# Designing a minibinder for an AMIN-like domain

The target is an AMIN-like domain-containing protein from a Verrucomicrobiota bacterium.

Target sequence: MLVQKAEIACCEGYDRIVFAFEGFHHPTWKVRYVHAPIQQCASGNNIAVTGNAFLQISMDTAQAHTDAGQPTITERDRHLNCRNLKQLVLTCDFEAKVGFVLGLASKKPYRLIELQNPTRLVVDVKN

Starting binder, 64 residues: MEFTFDTSDPEAVREEMERAIEQGMENGKASREEILELLWDLFDELGVSPDETRVTFGLDDDDD

The two are predicted to dock like this:
Amino acid sequence: MLVQKAEIACCEGYDRIVFAFEGFHHPTWKVRYVHAPIQQCASGNNIAVTGNAFLQISMDTAQAHTDAGQPTITERDRHLNCRNLKQLVLTCDFEAKVGFVLGLASKKPYRLIELQNPTRLVVDVKN
Amino acid sequence: MEFTFDTSDPEAVREEMERAIEQGMENGKASREEILELLWDLFDELGVSPDETRVTFGLDDDDD
Repeated sequence: MLVQKAEIACCEGYDRIVFAFEGFHHPTWKVRYVHAPIQQCASGNNIAVTGNAFLQISMDTAQAHTDAGQPTITERDRHLNCRNLKQLVLTCDFEAKVGFVLGLASKKPYRLIELQNPTRLVVDVKN
Repeated sequence: MEFTFDTSDPEAVREEMERAIEQGMENGKASREEILELLWDLFDELGVSPDETRVTFGLDDDDD
């Protein structure tokens, strides 16, 4: 699956990230809270992420670059001013795995909504 | 702990979500962030669109 973009909305009650995919199928995904340090998957290098809680979103089988190697997620580290969501970082785009980490002000409930037409995965975190 | 619901049938999903809330209350586990705030206020009072196929609610960080 090609991850084409990630769009962010700061809403009342929750902060939202919309992942758009090429094609008709979602990758297998997993979401869990993780602890610092946050590391880039291939290098193992630490990535500085703002927040007091870190939500990891993992996608398999996926890529955030075209087959020609052009990045689809051009801003890999985004700083944000939502009530809870403070940073979105692409932490992995390696061996058909894509990973993002959300830096959050606090650990809150999340929900994921799978949509079609076009294929999207919405991640909401309460604020 | 996560709760997953197929949203293809809005009336069926409401019943499934209500059942999950009832089971959480019945087992004395009401506080799992109050059954994920009554499954996010019954999924924003069922504003489910035709393009939505599944929803998953969670909070758990810690089966590390």

All structures and effects on binding described here are computed, and none has been tested experimentally.

## Aspartate for Trp40, tyrosine for Asp61

With aspartate in place of the binder's Trp40 and tyrosine in place of Asp61, predicted binding is far weaker than for the starting design, our first incumbent. No reliable complex emerges. Trp40 ordinarily lies against the target's Tyr14, Pro109 to Arg111 and Asp124 to Lys126, a broad surface that a small carboxylate could hardly cover. Asp61's salt bridge to target Lys107 is also forfeited, so either swap could contribute.

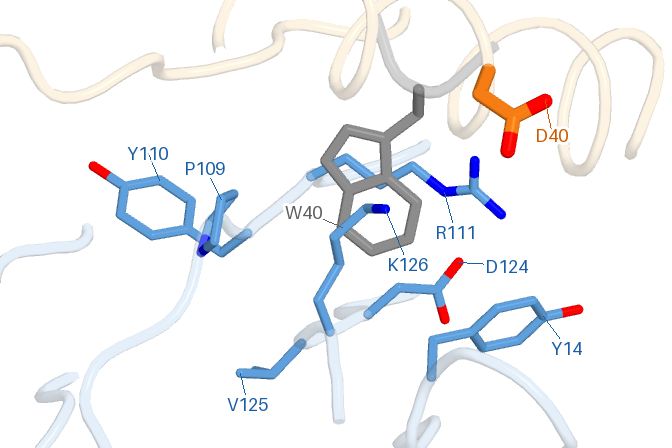
Aspartate (orange) replacing Trp40 (gray), laid onto the earlier pose, with target residues including Tyr14 and Pro109 in blue. Throughout, dashed lines are the polar contacts of just the one model drawn; the discussion ignores those that don't recur across predictions.

## Glutamate for Trp40, alanine for Asp51

Given glutamate in place of Trp40 and alanine in place of Asp51, the complex is expected to be much less stable. Again there is no trustworthy pose. Glutamate reaches farther than aspartate but still offers charge where the indole offered a flat face, and alanine cannot replace Asp51's salt bridge to target Arg120.

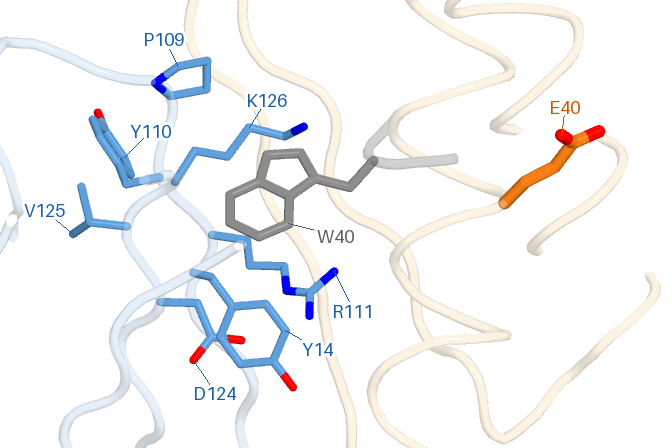
Glutamate replacing Trp40, laid onto the earlier pose near target Tyr14, Pro109 and Arg111.

## Leucine for Asp51, glutamate for Asp62

Leucine in place of Asp51 with glutamate in place of Asp62 is predicted to enhance affinity. Leu51 gives up the bridge to target Arg120 but keeps the backbone hydrogen bond with Gln116. Whereas Asp62 had no steady partner, Glu62 rests against the target's Arg32, Val34 and His35 and hydrogen bonds to the backbone at Tyr33 and His35. The binder's Asp60 also gains backbone bonds to target Tyr33 and Tyr110.

Plausibly the longer side chain helps fasten the tail, though the swaps are not separated. Both carry forward in the new incumbent.

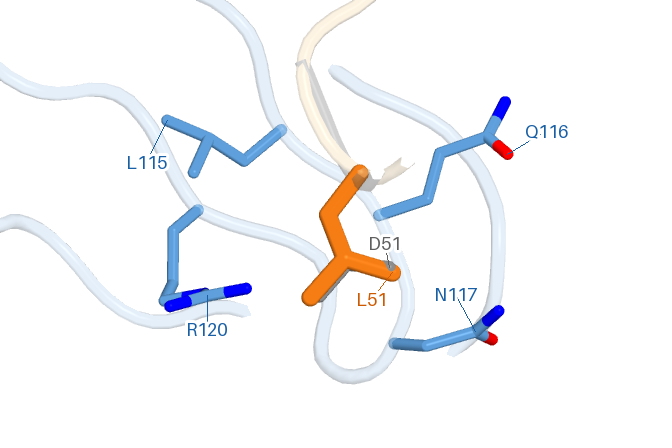
Leucine replacing Asp51 beside target Gln116 and Arg120.

## Lysine for Glu2, asparagine for Glu62

The mutant with lysine in place of Glu2 and asparagine in place of Glu62 binds more weakly than the incumbent in the model. Lys2 trades a hydrogen bond to target Tyr110 for contact with Val31. Asn62, as short as the original aspartate, finds no lasting partner, and the binder's Asp60 loses its new backbone bonds.

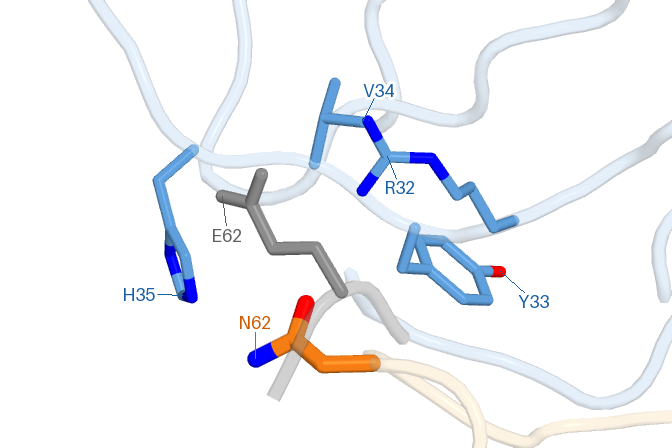
Asparagine replacing Glu62 beside target Arg32 to His35.

## Glutamine for Leu36, asparagine for Asp61

Glutamine in place of Leu36 and asparagine in place of Asp61 bring a large predicted loss of affinity. Leu36 sat against target Pro109, a natural nonpolar pairing, while glutamine only grazes it. Neutral Asn61 cannot form the salt bridge to target Lys107. The binder's Leu59 also comes away from target Tyr33, Lys107 and Lys108, suggesting that the damage spreads.

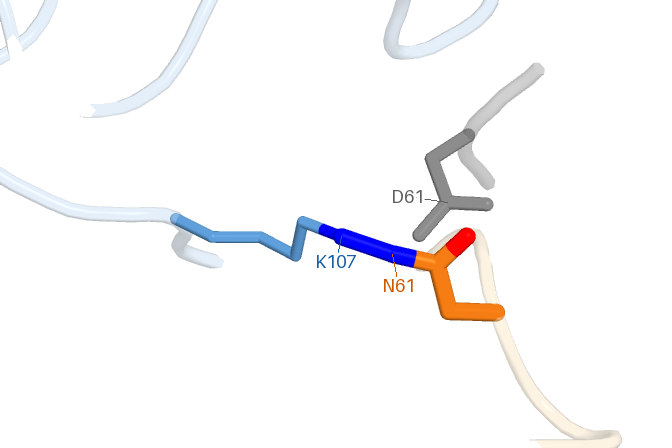
Asparagine replacing Asp61 near target Lys107, with the old binder laid onto the new pose.

## Valine for Glu2, isoleucine for Leu59

With valine in place of Glu2 and isoleucine in place of Leu59, the binder is expected to bind far less avidly. Valine has no polar group to accept a hydrogen bond from target Tyr110. Ile59 stays on the target's Lys107 to Pro109 but leaves Tyr33, as do the backbones of binder Asp60 and Glu62. This mutant alone cannot tell us which swap loosens the tail.

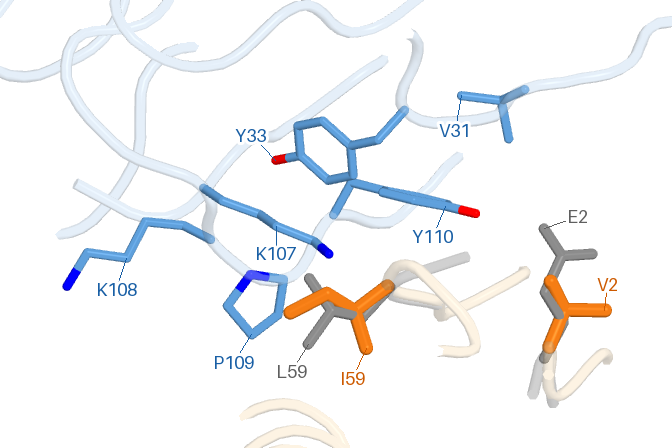
Isoleucine replacing Leu59 and valine replacing Glu2, near target Tyr33, Pro109 and Tyr110.

## Glutamine for Phe43, phenylalanine for Glu52

Once the binder has glutamine in place of Phe43 and phenylalanine in place of Glu52, the modelled complex is much less stable. It has no dependable pose. Both original residues lean on target Ile113, and Glu52 also reaches Leu115. Removing one ring may uncover this greasy patch, or adding the other may crowd it.

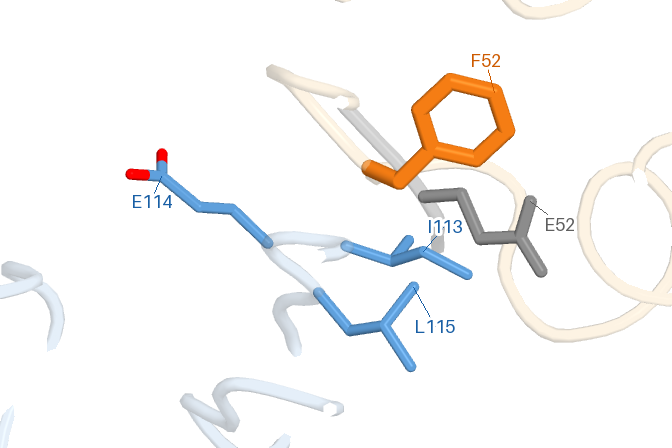
Phenylalanine replacing Glu52 beside target Ile113, Glu114 and Leu115.

## Methionine for Glu37, tyrosine for Phe57

Methionine in place of Glu37 with tyrosine in place of Phe57 sharply reduces predicted affinity. Methionine cannot make Glu37's salt bridge to target Lys126, and tyrosine adds a hydroxyl to a strand residue that lay against target Arg111. Without a credible pose, there are no new contacts to explain the drop.

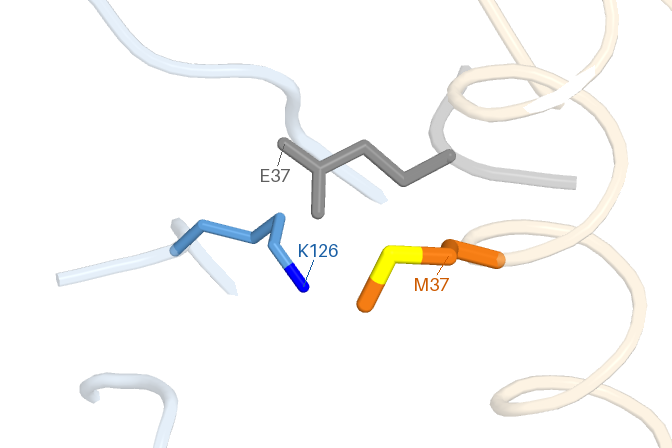
Methionine replacing Glu37, laid onto the earlier pose near target Lys126.

## Leucine for Glu37, isoleucine for Leu59

With leucine in place of Glu37 and isoleucine in place of Leu59, computed binding is about as strong as the incumbent's. Leu37 loses the salt bridge but still lies along target Lys126 and adds Pro109, so nonpolar contact may compensate. Ile59 now keeps all of leucine's partners, including target Tyr33. That casts suspicion on Val2 and Tyr57 in the earlier pairs, without proving either responsible. The incumbent stays.

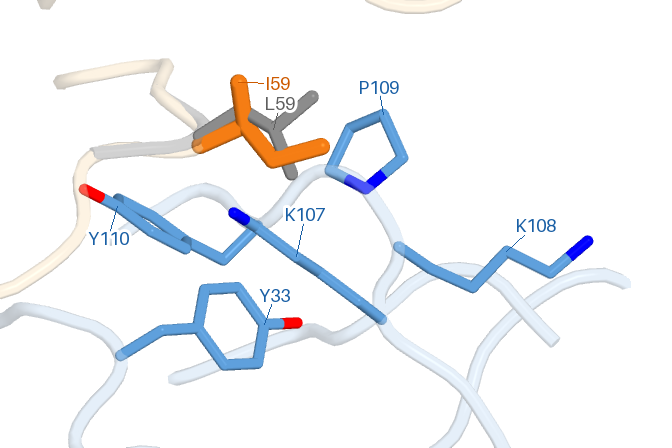
Isoleucine replacing Leu59 among target Tyr33 and Lys107 to Tyr110.

## Proline for Asp44, tyrosine for Leu51

The mutant carrying proline in place of Asp44 and tyrosine in place of Leu51 is predicted to lose a great deal of affinity. Tyr51 adds contact with target Gln116 and Asn117, but Pro44 abandons the salt bridge to Arg111. The binder's Trp40 slips off target Tyr110 and Val125, and its Phe43 off Ile113. Proline's constrained backbone may be distorting the segment that presents both rings.

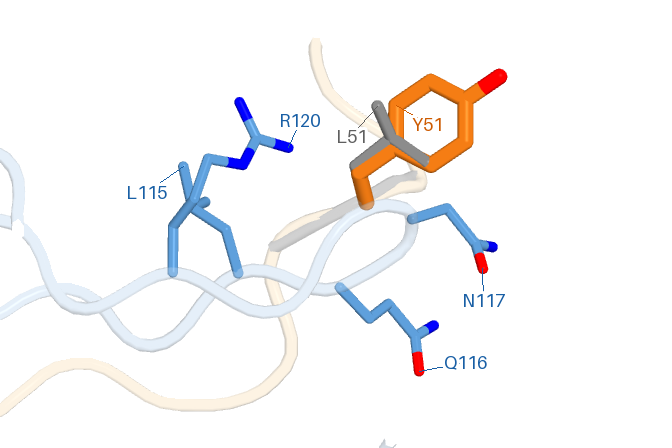
Tyrosine replacing Leu51 beside target Gln116, Asn117 and Arg120.

## Aspartate for Glu37, isoleucine for Trp40

With aspartate in place of Glu37 and isoleucine in place of Trp40, the binder should, by prediction, hold the target far less well. No convincing complex forms. Isoleucine is hydrophobic but much smaller than an indole, so greasiness alone may be insufficient here. Aspartate also shortens the reach toward target Lys126.

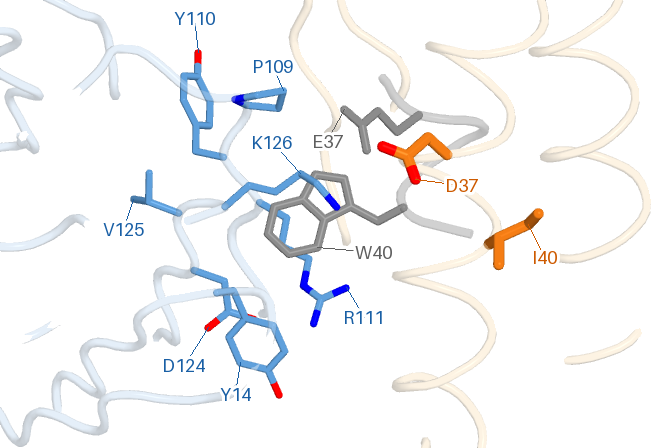
Isoleucine replacing Trp40 and aspartate replacing Glu37, laid onto the earlier pose near target Tyr14, Pro109 and Lys126.

## Aspartate for Leu51, arginine for Thr53

Putting aspartate back in place of Leu51, with arginine in place of Thr53, gives a less stable predicted complex. The bridge to target Arg120 returns. Arg53 keeps the backbone pairing with target Glu114 but lacks threonine's additional hydrogen bond to that backbone, and the distant binder Asp60 loses its backbone bonds. The recovered salt bridge is apparently not enough to compensate.

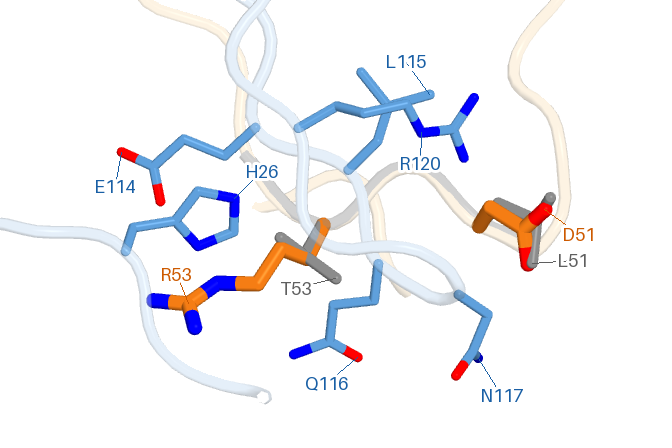
Aspartate replacing Leu51 and arginine replacing Thr53, near target Glu114, Gln116 and Arg120.

## Methionine for Trp40, asparagine for Arg54

Methionine in place of Trp40 with asparagine in place of Arg54 is, by calculation, strongly affinity-reducing. Methionine still touches the target's Pro109 to Arg111 and Lys126 but misses Tyr14, Asp124 and Val125. Asn54 preserves the pairing with target Glu114, while binder Glu2 loses its bond to Tyr110. Incomplete coverage of the tryptophan's site is the likeliest explanation, consistent with every replacement tried there.

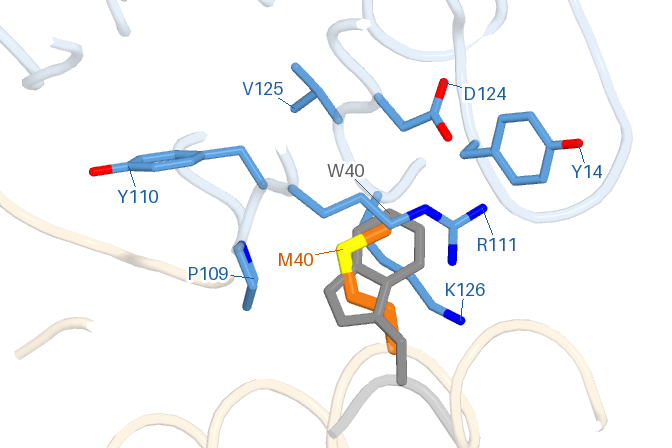
Methionine replacing Trp40 among target residues including Tyr14, Pro109, Asp124 and Val125.

## Glutamate for Leu59, aspartate for Glu62

With glutamate in place of Leu59 and aspartate in place of Glu62, modelled binding is far weaker than the incumbent's. Glu59 only brushes the target's Tyr33 and Pro109, ring surfaces better suited to a hydrocarbon, and Asp62 is again unattached. Binder Asp60 exchanges its backbone bonds for a salt bridge with target Lys107, which suggests a rearranged tail.

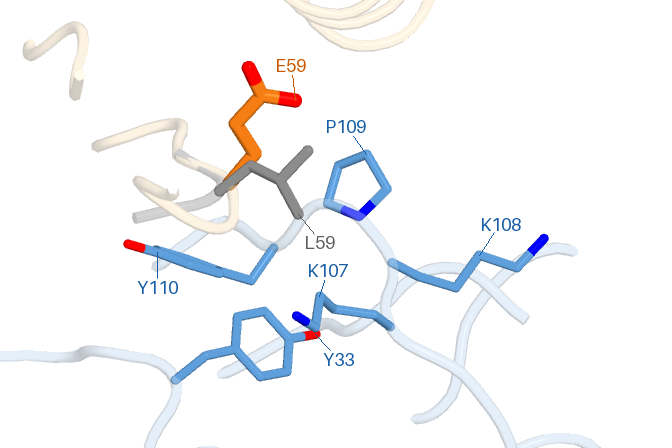
Glutamate replacing Leu59 among target Tyr33 and Lys107 to Tyr110.

## Arginine for Glu2, proline for Leu59

The mutant with arginine in place of Glu2 and proline in place of Leu59 is expected to lose affinity. Like lysine, Arg2 turns from target Tyr110 to the backbone of Val31. Pro59 retains target Tyr33 but not Lys107 to Pro109, probably because its compact ring cannot span both sides. Binder Asp60 also loses its bond to target Tyr110.

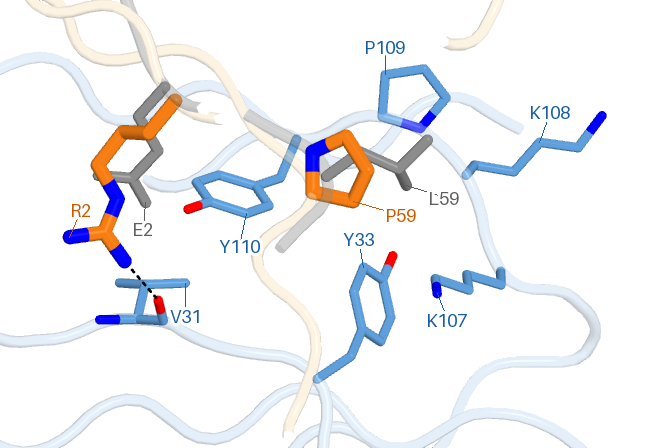
Proline replacing Leu59 and arginine replacing Glu2, near target Val31, Tyr33 and Lys107 to Tyr110.

## Tryptophan for Phe43, glutamine for Arg54

With tryptophan in place of Phe43 and glutamine in place of Arg54, the binder is predicted to bind less avidly. Locally little changes: Trp43 sits on target Ile113 and Gln54 pairs with Glu114, though without arginine's complementary charge. Farther away, binder Asp60 and Glu62 lose their backbone bonds to target Tyr33. The contacts at the swapped positions do not explain why.

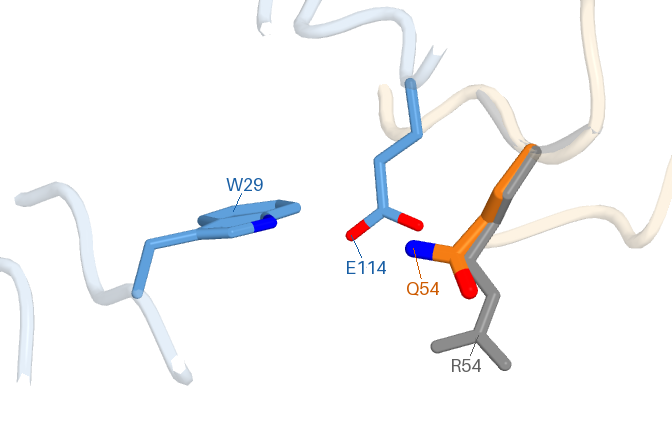
Glutamine replacing Arg54 near target Trp29 and Glu114.

## Asparagine for Asp44, glutamine for Glu62

Given asparagine in place of Asp44 and glutamine in place of Glu62, the computed complex is about as stable as before. Asn44 holds target Arg111 with a hydrogen bond instead of a salt bridge, and Gln62 reproduces glutamate's contacts from target Arg32 to His35. Since both aspartate and asparagine come loose at binder position 62, length seems to matter more there than charge. Neither swap is kept.

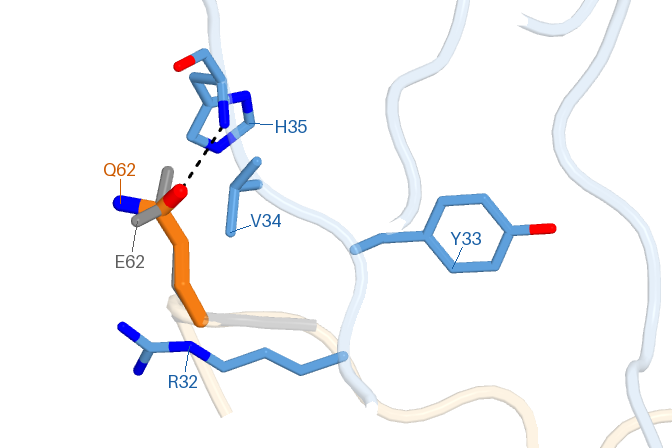
Glutamine replacing Glu62 beside target Arg32 to His35.

## Tyrosine for Phe43, alanine for Glu52

Tyrosine in place of Phe43 with alanine in place of Glu52 improves predicted affinity. Tyr43 lies against target Arg111 as well as Ile113, while Ala52 largely withdraws from Ile113 and Leu115. Binder Val55 also settles on target Ile113, although it did so in the less favorable Asn54 and Gln54 mutants too.

The gain could come from broader aromatic contact, from removing a carboxylate beside nonpolar residues, or both. This mutant becomes the incumbent.

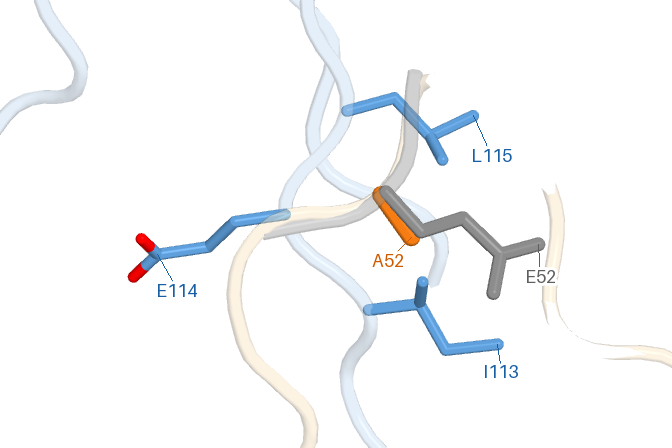
Alanine replacing Glu52 beside target Ile113, Glu114 and Leu115.

## Leucine for Glu37, arginine for Thr53

With leucine in place of Glu37 and arginine in place of Thr53, the model gives weaker binding than the new incumbent's. Leu37 again covers target Pro109 and Lys126, and Arg53 keeps threonine's contacts with Glu114 and Gln116. Yet binder Leu59 and Asp60 let go of target Tyr33. Leu37 was tolerated earlier, and both Arg53 mutants loosen the tail, so arginine is the likelier cause, by a route the contacts do not reveal.

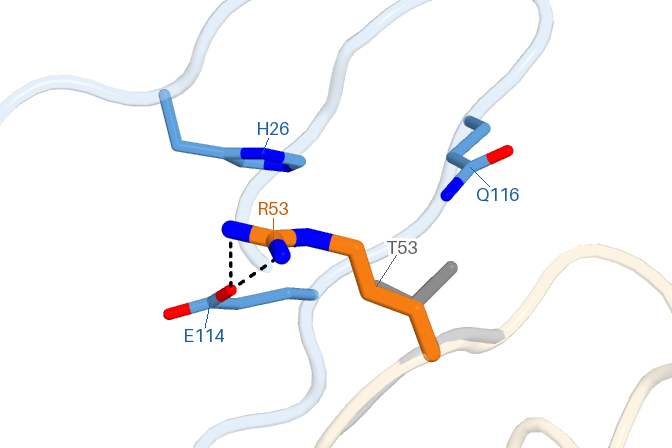
Arginine replacing Thr53 near target His26, Glu114 and Gln116.

## The final design and what the target wants

The best design carries Tyr43, Leu51, Ala52 and Glu62. It has a confidently modelled interface and is predicted to bind far better than the starting binder.

Final sequence: MEFTFDTSDPEAVREEMERAIEQGMENGKASREEILELLWDLYDELGVSPLATRVTFGLDDEDD

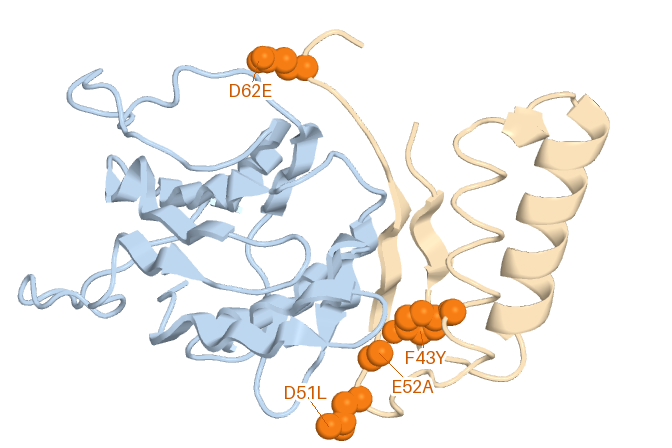
The whole final complex, with the target pale blue, the binder pale orange and side chains that differ from the start as orange spheres.

The predictions favor a binder strand, residues 53 to 58, that pairs with the target's backbone at Glu114, Leu112 and Tyr110, preferably retaining Thr53, Arg54 and Phe57. Beside it, they favor Trp40 spread across the target surface from Tyr14 to Pro109 and Lys126, Leu36 on target Pro109, and tyrosine or phenylalanine at 43 over target Ile113. The best design pairs that tyrosine with a small residue at 52 and has leucine at 51.

In the binder's tail, the models prefer leucine or possibly isoleucine at 59, Asp61 facing target Lys107, and the reach of glutamate or glutamine at 62. Loss of the tail's backbone bonds to target Tyr33 repeatedly accompanies weaker predicted binding. Glu2 is best left to meet target Tyr110, whereas charge appears negotiable at binder positions 37 and 44.

The predictions argue against smaller residues at 40, short ones at 62, proline at 44 or 59, an acid at 59 and arginine at 53. Because every swap came with a partner, these preferences for individual positions remain inferences.